# Mutating a nanobody against a Streptosporangiales NTP transferase domain

The nanobody covered a largely helical, leucine-rich patch of the target, bordered by strands and loops bearing histidines and arginines. The target was an NTP transferase domain-containing protein from a Streptosporangiales bacterium. All structures and outcomes here were computed, not measured.

Target sequence: MADDAKVLREVGGRRLLDLVLDACAHAARVVVVGPETTVNRPVTWAREDPPGGGPVAGLRAGFPAVRSGRVALLAGDLPFLRAHDVDLLGLLAHTPSTGGVLVDDRGREQWLAGVWRVDALATALEGYTGDSLHGLLRPLRPRPLGVFAAGRPRPWLDCDTPEELARAERLLAAGSGTP

Starting nanobody: QVQLVESGGGLVQAGGSLRLSCAASGRGARILVTGWFRQAPGKEREIVGAIRSSDGSTYYADSVRGRVTISRDYAQNTVYLQMNSLKPEDTAVYYCAAHVLERSEETGELEPDNYWGQGTQVTVSS

This is the structural model for those sequences.
């Protein structure tokens, strides 16, 4: 689901992957798509074949391990995602809705920060020939979640670049109740 | 298994107030989040707001911001939706929903699942 080297980087002394795994505290199973590494909880590992095929290929590789009626699709580099964010998204992923996704302050869907009905996602994957998550997921019309507690760092903030890591370090240093 | 029962719906004049209740019952389930949703005729169901069980923190949709309050009575396992300054566009069926952890009989593992009430009608007249 994410660049392997990127998710091993640390924010506040914690690896990005381990922070996202903490947000999955209420998931019965976790599937990590990528090369195996030491993690802070039991997980099932999967890899796309060939490696590096992008996020849809990663999803296809991990999807056979899903055993529940809902699945969270999460990037590995979301240092501020918390378990209650995933719980709220799970509440949105109920029939007739296909799923819920975080949206940023401009209303843009965060396709690797959402929870989906497995039956809807399975059907979409069967008919989909593209390689982008946007093309796969937007037609499912998920419910947006864009309202968050005041003063917390936004759960959709990711760490793709060194600048974003530095931002995350600053937010972590300030986020213990500092305005 | 969790059962949710809404109450408090009815007819109210514009500008008025109404309090909806969602009583939760059931065994072997831990409620993580309780949410209020509504569905007006011809529209999709939308979130009104939610409350997290662990610390009582609340979330509200922009469409109702400043006019609703969600609260919880821990002793009665009941969540309330207080709606003030009601407008005719607030007319809808209101649903209570819960995101819970419960042990799967099939796998024996704790798994998240959603439960919904049957809904209660709120009608706001001009």
């Amino acid at each position: 689901m994410a660049d392997d080297a990127k998710v091993l980087r640390e924010v506040g002394g914690r690896r990005l992957l381990d922070l996202v795994l903490d947000a999955c505290a209420h998931a019965a199973r976790v599937v990590v798509v990528g090369p195996e590494t030491t993690v802070n909880r039991p997980v099932t590992w999967a890899r796309e074949d060939p490696p590096g095929g992008g996020p849809v290929a990663g999803l296809r590789a991990g999807f056979p391990a899903v055993r529940s009626g809902r699945v969270a699709l999460l990037a590995g580099d979301l240092p501020f995602l918390r378990a209650h964010d995933v719980d709220l998204l799970g509440l949105l992923a109920h029939t007739p809705s296909t799923g819920g996704v975080l949206v940023d302050d401009r209303g843009r869907e965060q396709w690797l920060a959402g929870v989906w009905r497995v039956d809807a996602l399975a059907t979409a994957l069967e008919g989909y020939t593209g390689d982008s998550l946007h093309g796969l997921l937007r037609p499912l019309r998920p419910r947006p979640l864009g309202v968050f507690a005041a003063g917390r760092p936004r759960p959709w903030l990711d760490c793709d670049t060194p600048e974003e890591l530095a931002r995350a370090e600053r937010l972590l240093a300030a986020g213990s109740g500092t305005p | 298994q969790v059962q949710l029962v809404e109450s408090g719906g009815g007819l109210v004049q514009a500008g008025g107030s109404l309090r909806l209740s969602c009583a939760a019952s059931g065994r072997g389930a831990r409620i993580l989040v309780t949410g209020w949703f509504r569905q007006a005729p011809g529209k999709e169901r939308e979130i009104v707001g939610a409350i997290r069980s662990s610390d009582g923190s609340t979330y509200y949709a922009d469409s109702v911001r400043g006019r609703v309050t969600i609260s919880r009575d821990y002793a009665q396992n009941t969540v309330y939706l207080q709606m003030n300054s009601l407008k005719p566009e607030d007319t809808a069926v209101y649903y209570c929903a819960a995101h819970v952890l419960e042990r799967s009989e099939e796998t024996g593992e704790l798994e998240p699942d959603n439960y919904w009430g049957q809904g209660t009608q709120v009608t706001v007249s001009s």

Residues are numbered sequentially along each chain, not by an antibody scheme. Every mutation was made in the binder, on the best design so far.

## Design 1: p.His99Phe

In CDR3, the binder's His99 lay against target Asp87, Gly90 and Leu91. The p.His99Phe variant was predicted to be a much weaker binder than the start. No reliable binding pose emerged, so there were no contacts to inspect, but the larger ring may have fitted poorly against the helix.

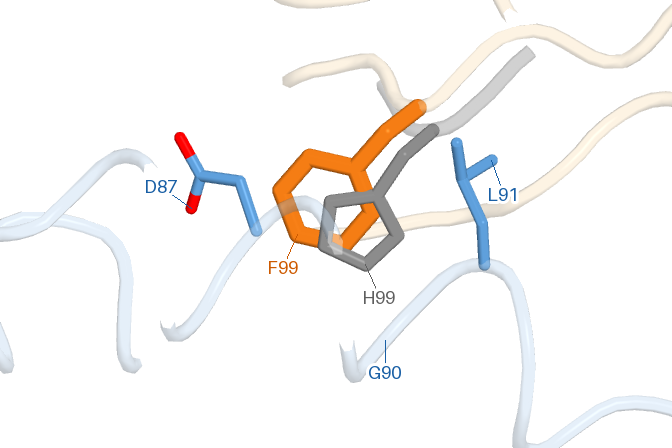
Close-up of p.His99Phe with target Asp87, Gly90 and Leu91, showing the old side chain in gray, the new in orange and target residues in blue. Dashes in these pictures mark polar contacts in a single prediction; some don't hold up in repeat predictions, and the text doesn't count them.

## Design 2: p.Ala50Thr

Ala50 in CDR2 only grazed target Leu88. After p.Ala50Thr, predicted affinity was far lower. Threonine pressed against Leu88, while binder Tyr59 shifted from target His84 and Phe148 toward Leu145 and Val147. The branched side chain may have crowded a space suited to a methyl group.

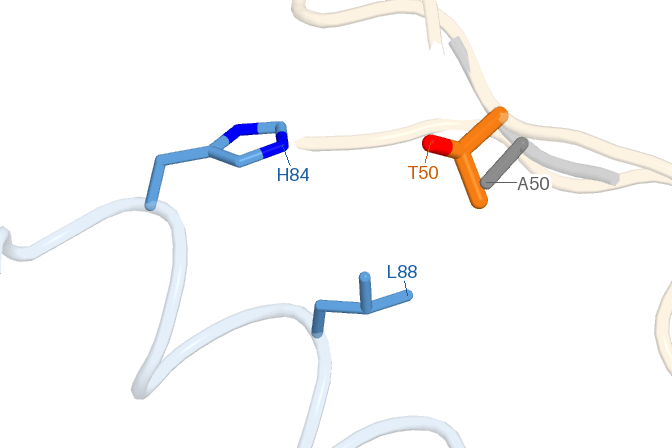
The p.Ala50Thr mutation with target His84 and Leu88.

## Design 3: p.Asn114Thr

Asn114 in CDR3 hydrogen-bonded to the backbone of target Gly90 and touched Leu91. With p.Asn114Thr, binding was expected to be weaker. Threonine instead hydrogen-bonded to target Arg70 and met His94, perhaps because it could not match asparagine's reach toward the helix.

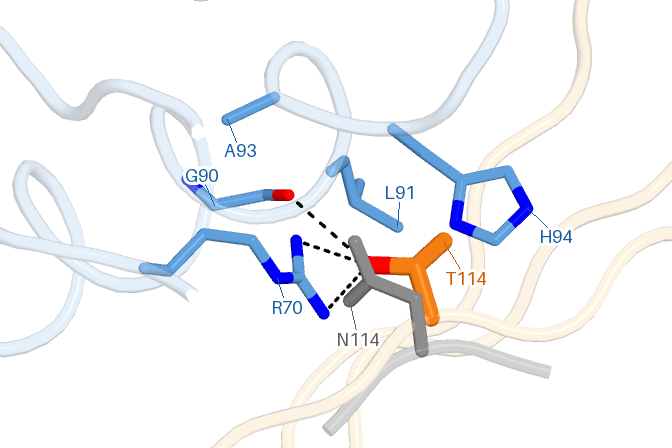
The p.Asn114Thr mutation with target Arg70, Gly90, Leu91 and His94.

## Design 4: p.Glu106Arg

Glu106 in CDR3 had no persistent contact with the target. The predicted outcome of p.Glu106Arg was improved engagement, and this became the best design so far. Arginine hydrogen-bonded to the backbone of target Arg67. Binder Glu111 also gained a hydrogen bond to target Ser68, and binder Asn114 to the Leu91 backbone. A long hydrogen-bond donor probably helped moor the loop.

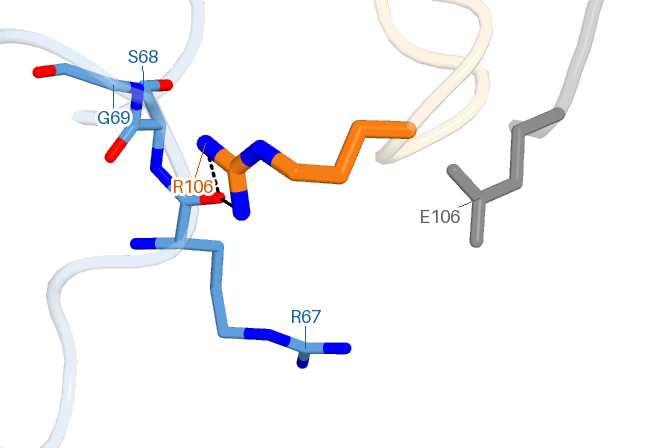
The p.Glu106Arg mutation with target Arg67, Ser68 and Gly69, the old binder overlaid on the new pose.

## Design 5: p.His99Phe

This mutation was repeated with Arg106 in place, where His99 still touched target Asp87, Gly90 and Leu91. The modelled hold on the target was again much looser. Phenylalanine kept those contacts, but binder Arg106 lost its bond to target Arg67. Extra bulk may have displaced CDR3, although the local contacts did not explain so large a loss.

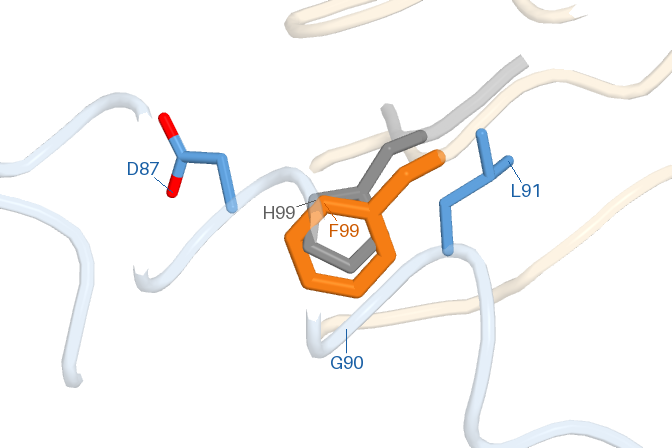
The p.His99Phe mutation with target Asp87, Gly90 and Leu91.

## Design 6: p.Asn114Val

Binder Asn114 now touched target Arg70 and Leu91 and hydrogen-bonded to the backbone at Gly90 and Leu91. The p.Asn114Val variant was predicted to bind far more weakly than the best design so far. Valine touched Leu91 and His94, but its side chain cannot hydrogen-bond. Binder His99 gained a bond to the target's Asp87 backbone, while Glu109 and Glu111 lost their links to target Arg29 and Ser68. As with threonine, a short, branched residue seemed to seat the loop poorly.

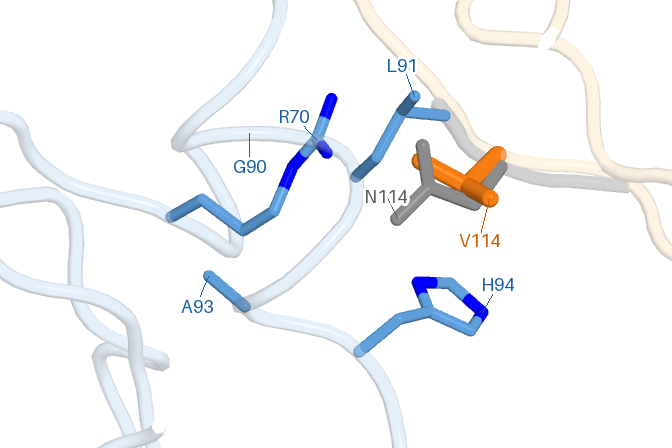
The p.Asn114Val mutation with target Arg70, Gly90, Leu91 and His94.

## Design 7: p.His99Leu

Binder His99 rested on target Asp87, Gly90 and Leu91. After p.His99Leu, predicted affinity was about the same, and histidine was retained. Leucine touched Asp87 and Leu91, while binder Asn114 exchanged its Gly90 and Leu91 contacts for a hydrogen bond to target Arg70. This suggested that size and shape mattered more than polarity at position 99.

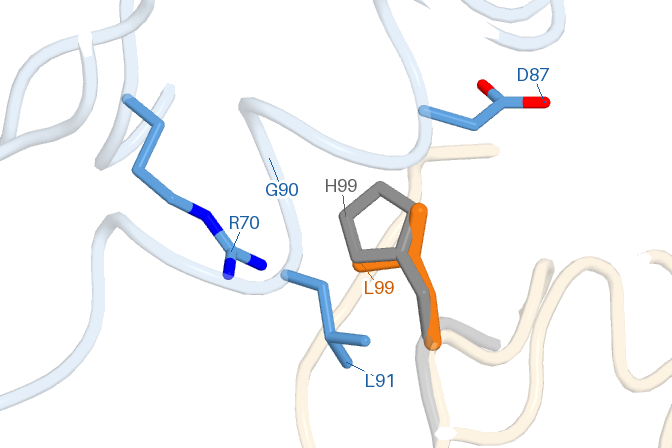
The p.His99Leu mutation with target Arg70, Asp87, Gly90 and Leu91.

## Design 8: p.Thr107Leu

Thr107 in CDR3 brushed target Arg67. For p.Thr107Leu, expected binding was on par with the best design so far, which stood. Leucine made fuller contact with Arg67, but leaning on a flexible surface side chain probably offered little.

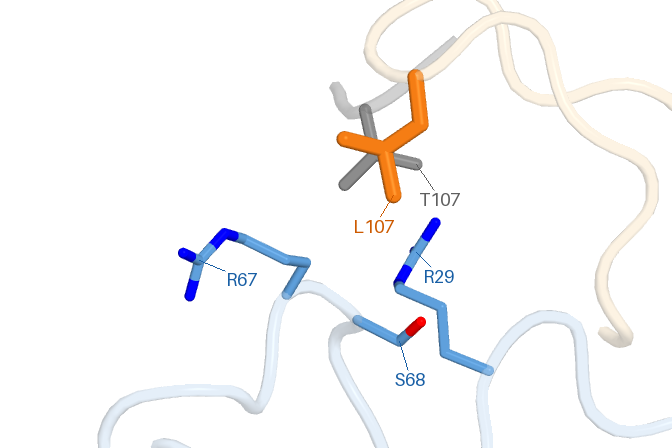
The p.Thr107Leu mutation with target Arg29, Arg67 and Ser68.

## Design 9: p.Glu111Ser

Glu111 in CDR3 hydrogen-bonded to target Ser68. The predicted outcome of p.Glu111Ser was a loss of engagement. Serine only skimmed target His26, Ala28 and Ser68, and the bond from binder Arg106 to target Arg67 also disappeared. Glutamate's length and charge may have helped hold CDR3 against this arginine-rich edge.

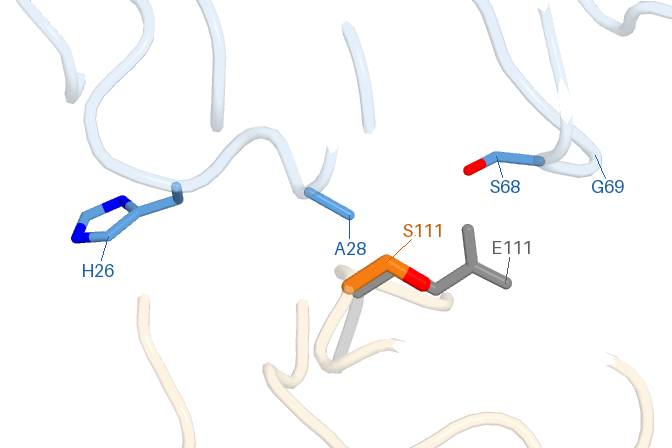
The p.Glu111Ser mutation with target His26, Ala28 and Ser68.

## Design 10: p.Tyr59Lys

Tyr59 in CDR2 lay against target Leu88, Leu145 and Val147. With p.Tyr59Lys, the modelled hold was neither tighter nor looser, and tyrosine stayed. Lysine formed a salt bridge with target Asp85 and touched His84, Val147, Phe148 and Ala149. Binder Val33 and Ile47 gained packing, while Arg52, Glu111 and Asn114 lost hydrogen bonds. The gains and losses apparently cancelled.

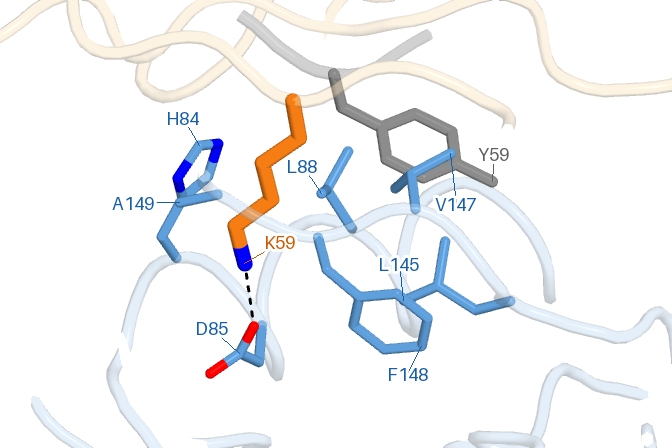
The p.Tyr59Lys mutation with target His84, Asp85, Leu88, Leu145, Val147 and Phe148.

## Design 11: p.Gly35Ser

Gly35 in CDR1 made only glancing contact with target Leu91. The p.Gly35Ser variant was predicted to be a much weaker binder. The model gave no dependable pose, leaving the cause uncertain. Glycine may have provided room for Leu91 or for neighboring binder side chains.

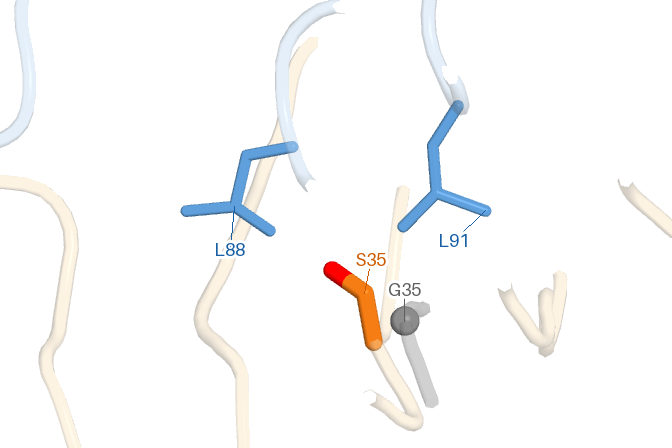
The p.Gly35Ser mutation with target Leu88 and Leu91.

## Design 12: p.Arg52Phe

Arg52 in CDR2 lay against target His84 and hydrogen-bonded to it. After p.Arg52Phe, predicted affinity was higher, and this became the best design so far, with Arg106 carried along. Phenylalanine covered His84 and Leu88, while binder Ser54 supplied a new hydrogen bond to His84. A compact ring probably suited this surface better than a flexible, charged chain.

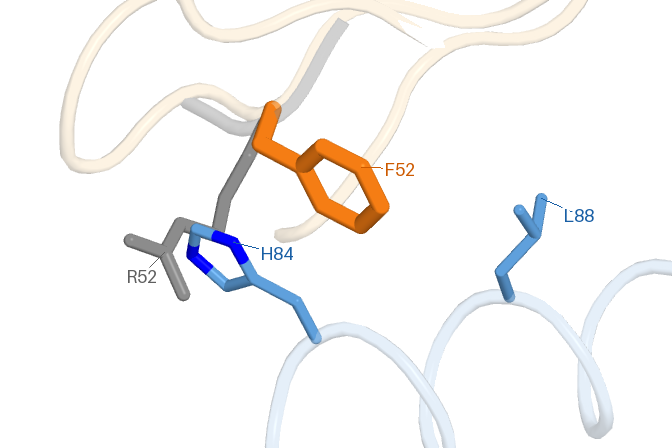
The p.Arg52Phe mutation with target His84 and Leu88.

## Design 13: p.Asn114Arg

Binder Asn114 touched target Arg70 and Leu91 and hydrogen-bonded to the Gly90 backbone. With p.Asn114Arg, binding was expected to be weaker. Arginine bonded to the backbone at Gly90, Leu91 and Ala93, but brought its positive charge near target Arg70. Binder Asp113 lost its salt bridge to Arg70, and Glu111 its bond to target Ser68. Repulsion and loop rearrangement probably outweighed the added hydrogen bonds.

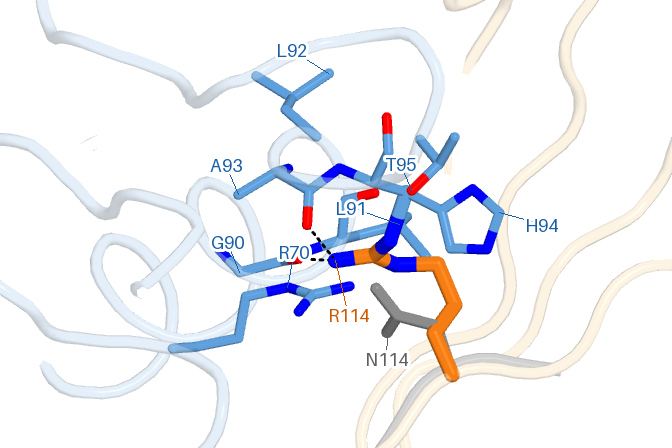
The p.Asn114Arg mutation with target Arg70, Gly90, Leu91, Ala93 and His94.

## Design 14: p.Phe52His

Binder Phe52 sat against target His84 and Leu88. The predicted outcome of p.Phe52His was essentially no change, and phenylalanine was kept. Histidine retained the His84 contact but not Leu88, while binder Asn114 and Trp116 gained interactions with target His94. Either ring seemed adequate beside His84.

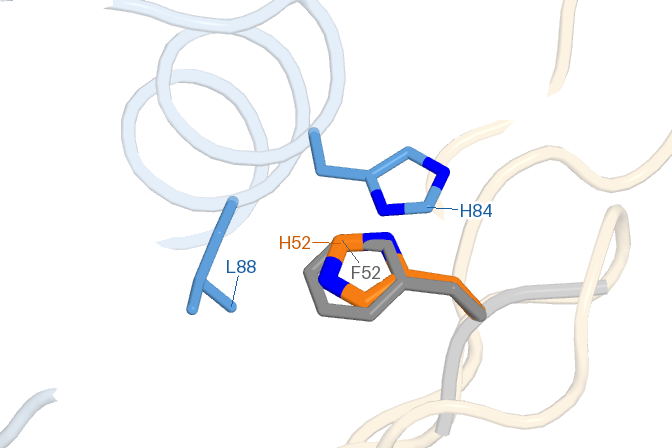
The p.Phe52His mutation with target His84 and Leu88.

## Design 15: p.Ser57Arg

Ser57 in CDR2 scarcely reached target His84. With p.Ser57Arg, the modelled hold stayed about level, and the mutation was not adopted. Arginine approached the like-charged target Arg82, but solvent may have screened the repulsion at this margin.

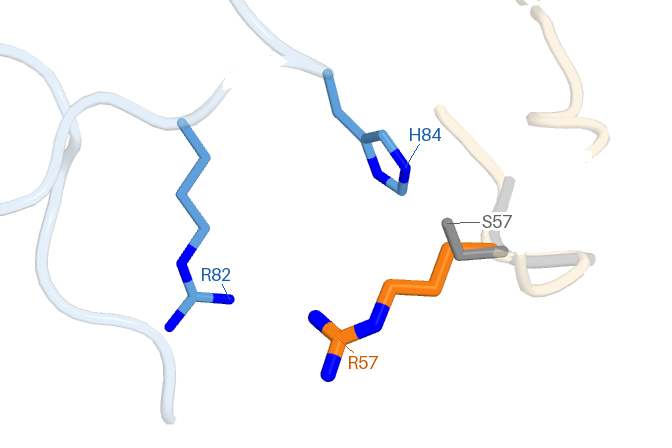
The p.Ser57Arg mutation with target Arg82 and His84.

## Design 16: p.Asp55Asn

Asp55 in CDR2 grazed target His84. The p.Asp55Asn variant was predicted to bind about as well as the best design so far, which remained in place. Asparagine touched His84 just as lightly, suggesting that the charge contributed little.

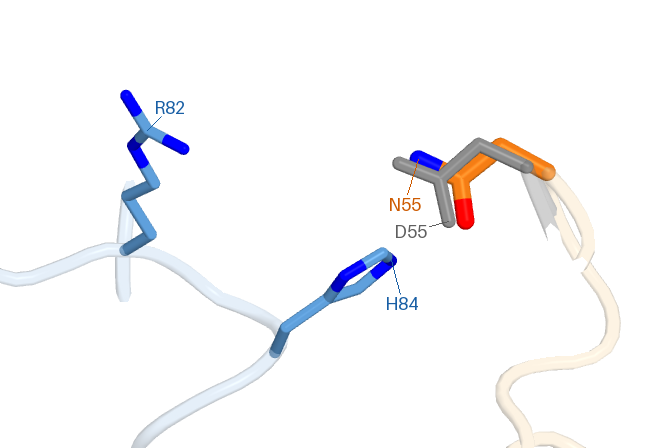
The p.Asp55Asn mutation with target Arg82 and His84.

## The resulting design

The best design overall combined p.Glu106Arg and p.Arg52Phe. It was predicted to bind far better than the start, with a confidently modelled interface.

Final nanobody: QVQLVESGGGLVQAGGSLRLSCAASGRGARILVTGWFRQAPGKEREIVGAIFSSDGSTYYADSVRGRVTISRDYAQNTVYLQMNSLKPEDTAVYYCAAHVLERSERTGELEPDNYWGQGTQVTVSS

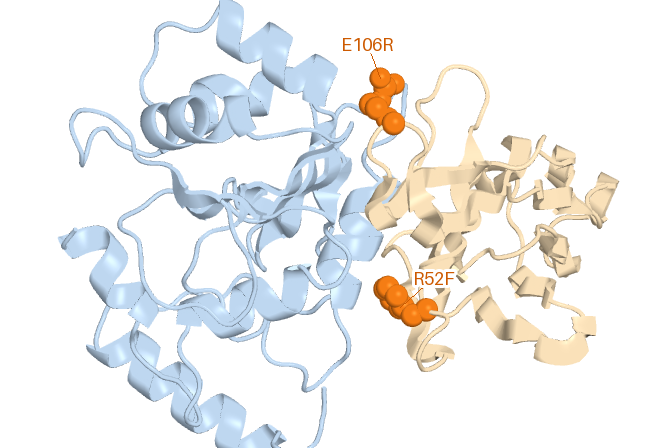
The final complex, with the target in pale blue, the binder in pale orange and side chains differing from the start as orange spheres.

## What the target wanted from a binder

The predictions favored close packing over the target's helix. Binder Phe37, Ile47, Tyr59 and His99 covered target Leu88, Leu91 and Leu92, while Leu32 and Val33 met Asp87. Position 52 favored a ring beside target His84, with phenylalanine and histidine comparable. Position 99 accepted histidine or leucine but not phenylalanine, and even small enlargements of Gly35 or Ala50 were strongly disfavored.

Around this core, the predictions favored polar side chains with suitable reach. Binder Glu111 bonded to target Ser68, and Asn114 to the Gly90 backbone, where threonine, valine and arginine all fared worse. Arginine was preferred to glutamate at 106, although its bond to target Arg67 was not among the final design's contacts. Binder Glu44, Glu109 and Asp113 formed salt bridges with target arginines, but were never mutated. Positions 55, 57, 59 and 107 tolerated the substitutions tried. The features to avoid, by these predictions, were added bulk against the helix, shortening Glu111 and a positive charge beside target Arg70.